# Shaping a minibinder against glutaredoxin arsenate reductase

We start with an 82-residue, three-helix minibinder that rests its first two helices against its target, the glutaredoxin arsenate reductase of Cyanophyceae.

Target sequence: MKKVMFVCKRNSCRSQMAEGFAKTLGAGKIAVTSCGLESSRVHPTAIAMMEEVGIDISGQTSDPIENFNADDYDVVISLCGCGVNLPPEWVTQEIFEDWQLEDPDGQSLEVFRTVRGQVKERVENLIAKIS

Starting binder: QSRLFRKAKRKFRVFKRDIEFYKRNRNSDMIIRVYDYLREQLIKIAKEIEEKGLENAEEEIKKIEEMLEEMEKLYKEALAAQ

Here is the predicted structure of the unmutated complex.
Amino acid sequence: MKKVMFVCKRNSCRSQMAEGFAKTLGAGKIAVTSCGLESSRVHPTAIAMMEEVGIDISGQTSDPIENFNADDYDVVISLCGCGVNLPPEWVTQEIFEDWQLEDPDGQSLEVFRTVRGQVKERVENLIAKIS
Amino acid sequence: QSRLFRKAKRKFRVFKRDIEFYKRNRNSDMIIRVYDYLREQLIKIAKEIEEKGLENAEEEIKKIEEMLEEMEKLYKEALAAQ
């Protein structure tokens, strides 16, 4: 079973939504977690936006990348264009991608929903690729 | 081939992918950081192969040394292109 780490700057919006989609859509196929360059909190708007599509992420946590060992993961995904700021052990994975999605924090719900859809599509494609 | 040697080969392939990518994107910081990290990883693997004394260890270590020489060459070329 492939182990997937999703990374954002603060692990509050995009990576939390990616974790939620990947756990739901990849159940029984992949193991998933998320982290950030900094720790923060799961953004209340991200919780609300995922609830709209029937996924409960309220029990997820925001965790700093320092809590994890890159050797434990097979796939590393940056959502934020922050690959250039990640420690090299995280970006030198055989499967590393930087999706460079817009940060929805502080923007309209319409932007938030657009980014959510983009995250969902990218997660679907990833699961098909690595399963 | 040993499991450790296959690991070294995978890291060498990743190095060649990444050094070319960061060279094209003119990212000197990542060229340096990726080289330093993967060089250390290959040295560590070579030491582990030596310590375990597995069949073909001498040959595998020599091949890793050749990879390290190629990595240094590519690293210097990538920096010079900046």

On helix 1, R13 forms a salt bridge with target E94, and R17 hydrogen-bonds to the backbone of target Q93 and E94. V14 joins V34 and L38 of helix 2 around target T92. Also on helix 2, Y37 lies against target P88 and E89, M30 meets target V84, and R33 hydrogen-bonds to the backbone of target V84 and L86.

Every structure and outcome here is a prediction, with no affinity measurement behind it. Each variant is built on the best design so far, which we call the reference, and mutations are always in the binder.

## 1. V14A, Y22S, Y37A

Together, V14A, Y22S and Y37A rank far worse than the starting reference. They trim side chains that met target T92, V91 (faintly), and P88 and E89, respectively. No reliable pose remains, plausibly because too much packing surface disappears at once.

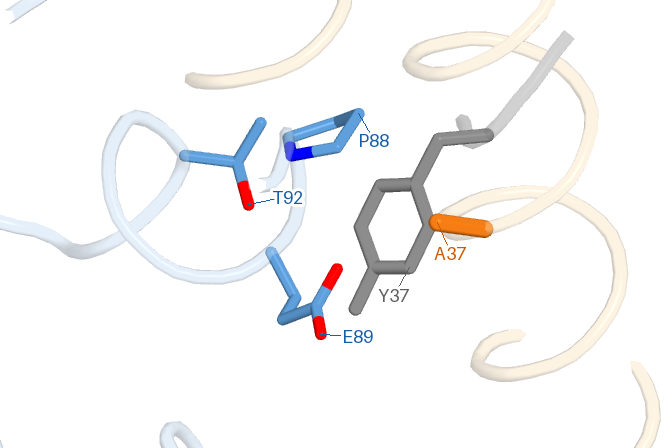
Y37A beside target P88, E89 and T92, with the old side chain gray, the new one orange and target residues blue. Each close-up shows one of several predicted models, with close polar atoms joined by dashes; the text goes by what most predictions agree on, which may be fewer bonds.

## 2. Y22Q, V34L, L38F

Combining Y22Q, V34L and L38F is predicted to weaken binding greatly. Both helix 2 side chains against target T92 grow, so crowding is possible, but position 22 also loses its ring, and the new placement is uncertain.

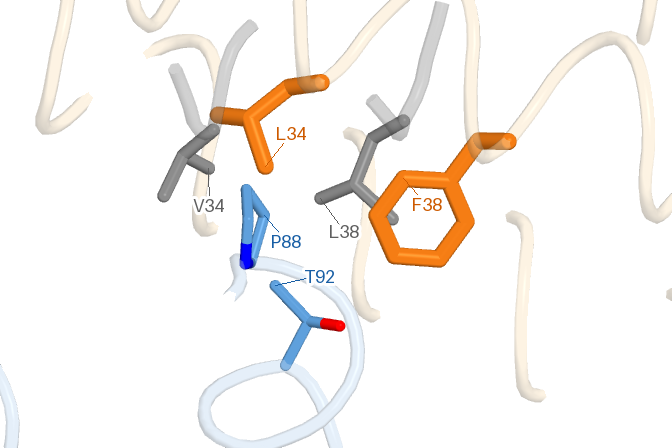
V34L and L38F near target P88 and T92.

## 3. R33Y, L74T, K76E

With R33Y, L74T and K76E, the design ranks worse and has no dependable pose. Tyrosine may be unable to reproduce arginine's bonds to the target loop backbone. The helix 3 positions had no stable target contact, though they could affect the fold.

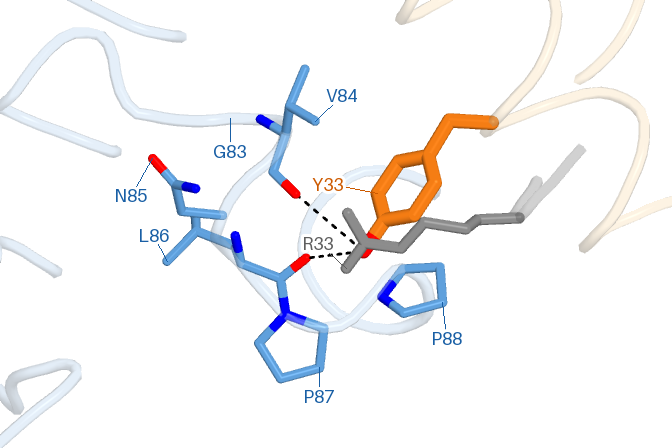
R33Y beside the target stretch from G83 to P88.

## 4. R10K

R10K leaves the ranking essentially unchanged. On helix 1, arginine only grazes target E94, while lysine rests against it and forms a salt bridge. An extra ion pair need not pay, and we keep R10.

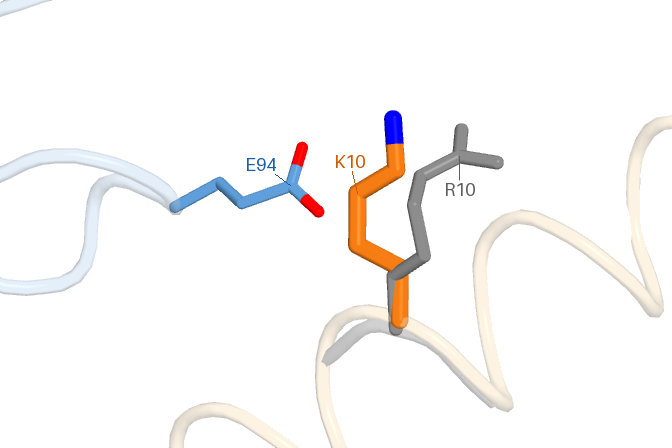
R10K next to target E94.

## 5. R13Y, V14R

R13Y with V14R underperforms badly in silico. One removes the charge paired with target E94; the other puts a long, charged chain where valine met target T92. Either could explain why the binder finds no convincing position.

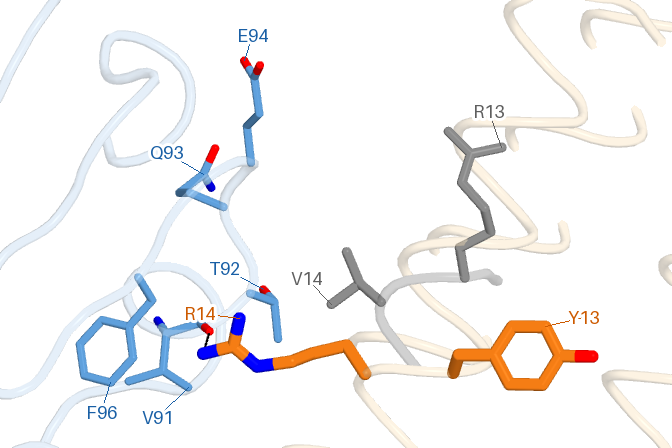
V14R and R13Y facing target V91 to E94 and F96.

## 6. V14R, R33Y

Pairing V14R with R33Y ranks far worse. The compact contact with target T92 and the arginine that bonded to target V84 and L86 are both replaced. With the pose unresolved, we cannot divide the blame.

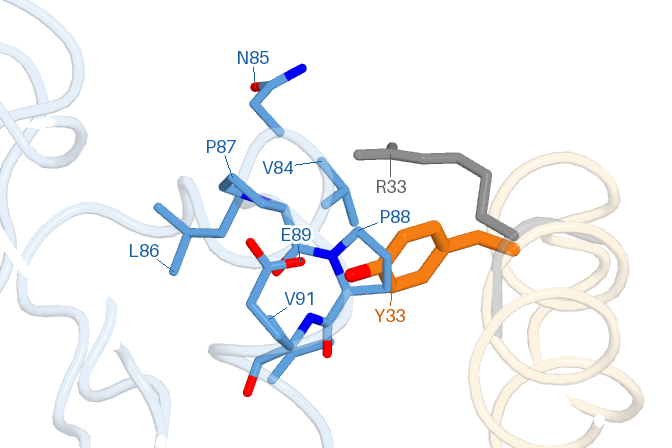
R33Y, overlaid on the earlier pose, near target V84 to E89.

## 7. N25E, L74I

N25E and L74I rank better, and this variant becomes the reference. Neither position, on helices 1 and 3 respectively, holds a lasting target contact before or after, so the contacts do not explain the gain.

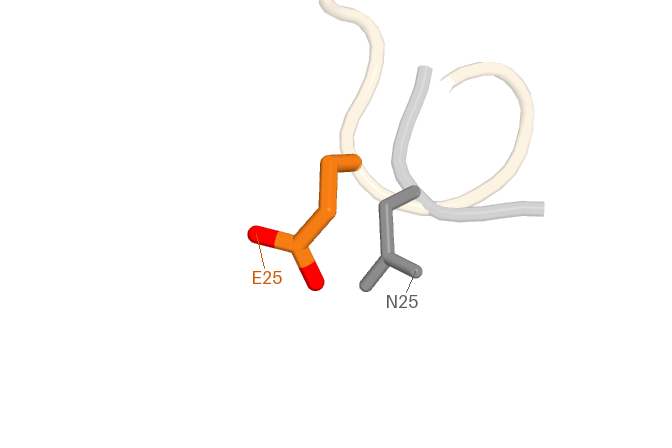
N25E, with no target residue close enough to draw.

## 8. K11Y, V14A, V34I

K11Y, V14A and V34I are predicted to strengthen binding, and all carry forward. Y11 reaches target T92, which lysine did not hold; A14 stays against it; and position 34 moves from T92 to target P88 and V91. Elsewhere, R10 gains a bond to the target T92 backbone, R17 meets target F96, and D18 meets target V91.

Perhaps alanine lets helix 1 settle closer. But V14A was also in variant 1, so we credit the combination.

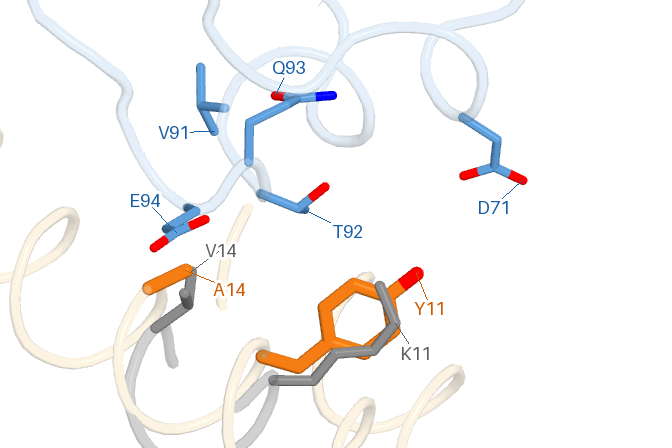
V14A and K11Y with target D71 and V91 to E94.

## 9. R17N, M30Y, Y37L

The set R17N, M30Y and Y37L ranks far worse. The shorter N17 loses arginine's bonds to the backbone of target V91, Q93 and E94, and L37 merely skims the surface around target P88. The binder shifts, and Y30's new contacts with target G81 and Q100 apparently cannot compensate.

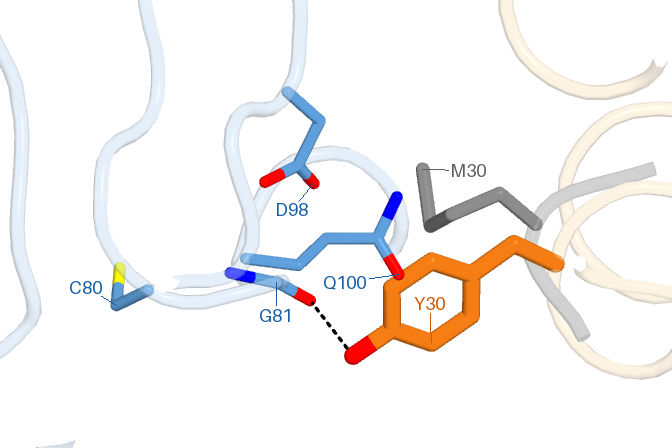
M30Y near target C80, G81, D98 and Q100, with the old binder overlaid on the new pose.

## 10. Y22L, R33Y

Y22L plus R33Y is predicted to weaken binding sharply. In the reference, Y22 hydrogen-bonds to the backbone of target G83, and R33 leans on target P88. Leucine has no hydroxyl for that bond, which may contribute, though no trustworthy pose emerges.

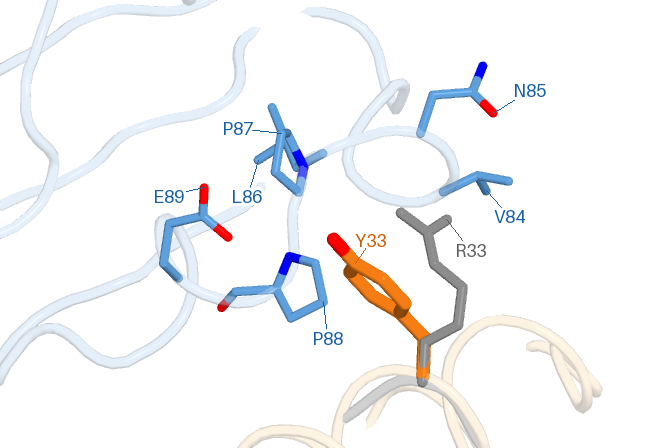
R33Y, superimposed on the earlier pose, beside target V84 to E89.

## 11. Y22W

Y22W alone ranks far worse, leaving the binder's placement uncertain. Tryptophan is aromatic too, but bulkier, and lacks the hydroxyl. We can infer that the space beside target G83 is sensitive to shape, hydrogen bonding or both.

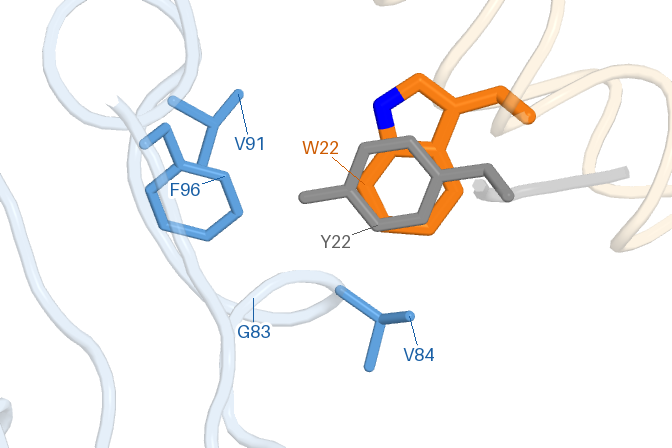
Y22W among target G83, V84, V91 and F96.

## 12. D18R, F21I, Y22F

D18R, F21I and Y22F underperform heavily in silico. These helix 1 positions touched target V91, D98 and G83, respectively. A reversed charge, a lost ring and a lost hydroxyl arrive together, with no credible pose to separate their effects.

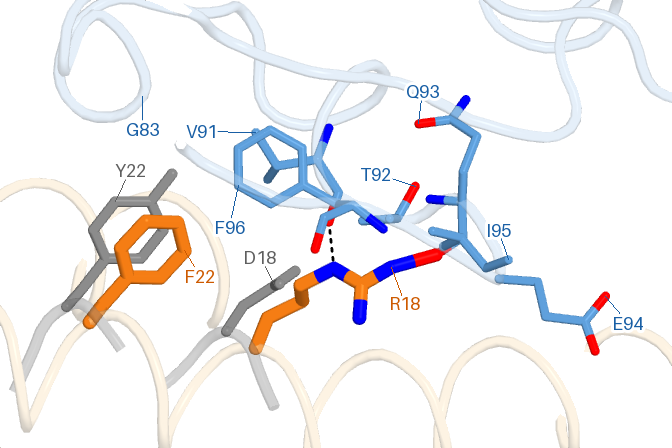
D18R and Y22F with target G83 and V91 to F96.

## 13. E69K

E69K outperforms the reference in silico and is kept. Neither side chain at this helix 3 position steadily touches the target. The reversal might alter the binder's charge balance, but the contacts offer no explanation.

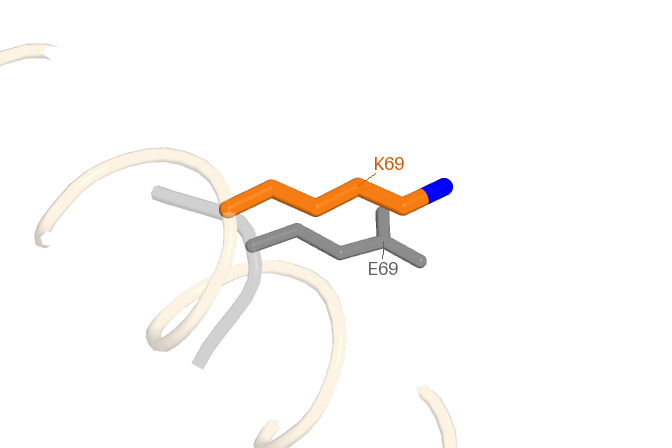
E69K, with no target residue within drawing range.

## 14. A14R, D18R, Y75F

A14R, D18R and Y75F rank far worse. Both arginines find target backbone, R14 at T92 and R18 at V91 and Q93, while position 75 stays off the interface. Yet the pose shifts: R10 and Y11 release target T92, and R17 loses its bond to target V91. The long chains seem to displace a better arrangement.

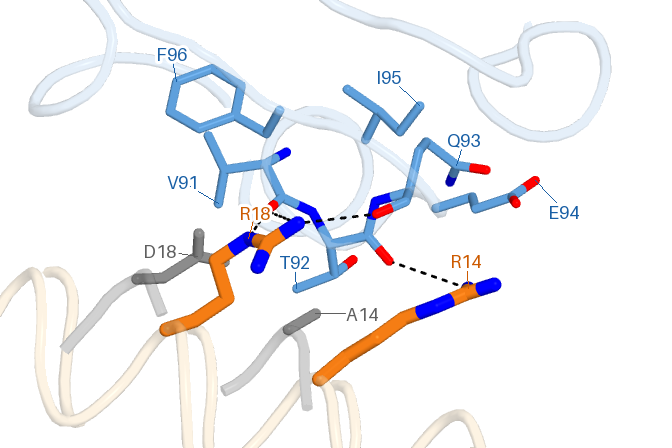
D18R and A14R along target V91 to F96.

## 15. R17Y

R17Y by itself is predicted to weaken binding severely. Arginine donates hydrogen bonds to the backbone of target V91, Q93 and E94 while lying against F96. Tyrosine cannot supply that array of donors, which probably explains the lack of a settled pose.

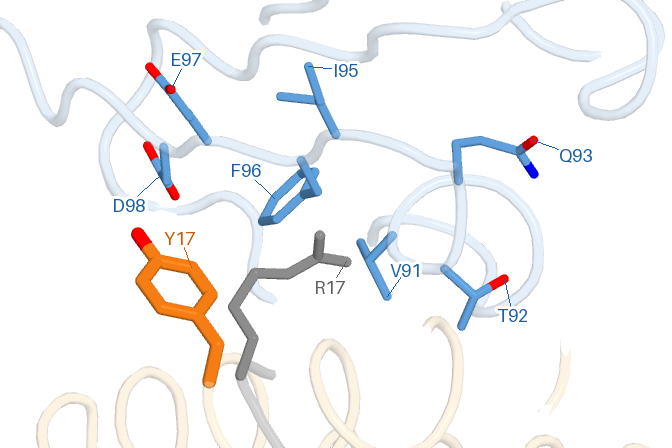
R17Y near target V91, Q93 and F96.

## 16. Y11S

With Y11S, the design ranks far worse. Serine loses the ring's contact with target T92. Hydrogen bonds also vanish from R10, E25 and N27 to target T92, Q100 and N85, respectively. Although M30 and I34 gain some packing, the tyrosine appears to steady the wider interface.

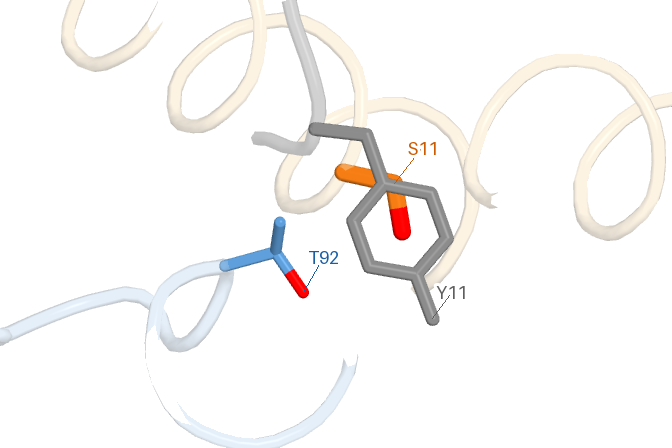
Y11S beside target T92.

## 17. F21I, R26K, K63I

F21I, R26K and K63I rank better, giving a new reference. Position 21 trades target D98 and Q100 for F96, a natural hydrophobic partner for isoleucine, and Y22 joins it there. Loop position 26 and helix 3 position 63 stay out of steady contact.

That packing may outweigh the costs: E25 nears the like-charged target D98, while D29 and L38 release target N85 and T92. No variant isolates F21I, however, and it also appeared in variant 12.

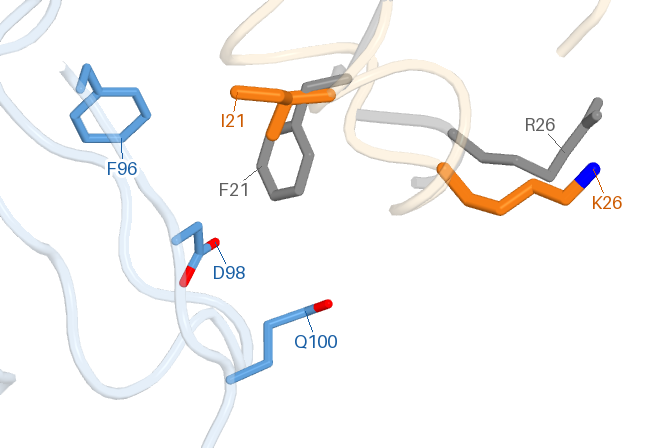
F21I and R26K with target F96, D98 and Q100.

## 18. A14S, R17Y, D29Q

A14S, R17Y and D29Q underperform by a wide margin in silico, with no reliable pose. A14 sat against target T92, and D29 only brushed target N85. Losing R17's backbone bonds could suffice, as variant 15 suggests.

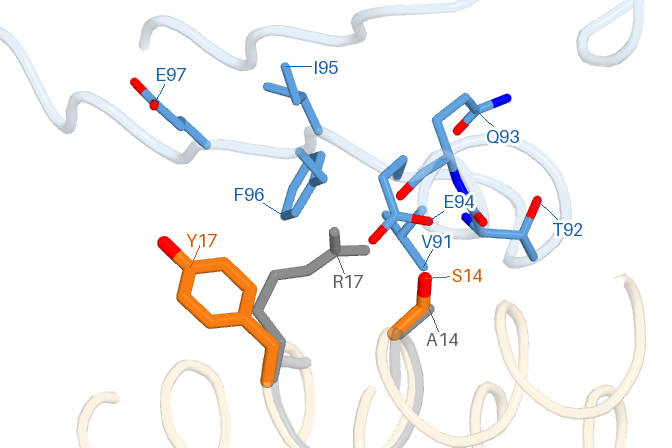
R17Y and A14S, overlaid on the earlier pose, along target V91 to E97.

## What this target wants

The best design is variant 17, which ranks far better than the start and has a confidently predicted interface. It carries K11Y, V14A, F21I, N25E, R26K, V34I, K63I, E69K and L74I.

Final binder: QSRLFRKAKRYFRAFKRDIEIYKREKNSDMIIRIYDYLREQLIKIAKEIEEKGLENAEEEIKIIEEMLKEMEKIYKEALAAQ

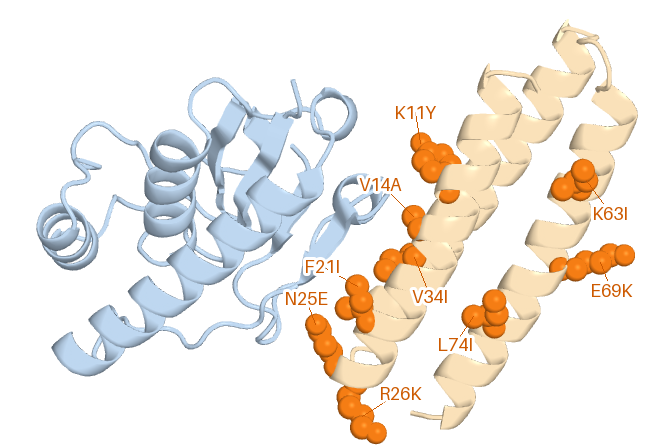
The final complex, with the target pale blue, the binder pale orange and side chains that differ from the start as orange spheres.

The predictions favor arginine at binder position 17 to grip the backbone of target V91, Q93 and E94, tyrosine at 11 against target T92, and tyrosine at 22, which ends up beside target F96. Single mutations support each choice.

Combined mutations more tentatively favor a small residue at 14, R13 paired with target E94, isoleucines at 21 and 34 against target F96 and V91, and Y37 across target P88, E89 and T92.

They disfavor variants with arginine at 14 or 18, tyrosine at 33, or any tested replacement of Y22, and they advise against gaining new contacts at the cost of the hold around target T92.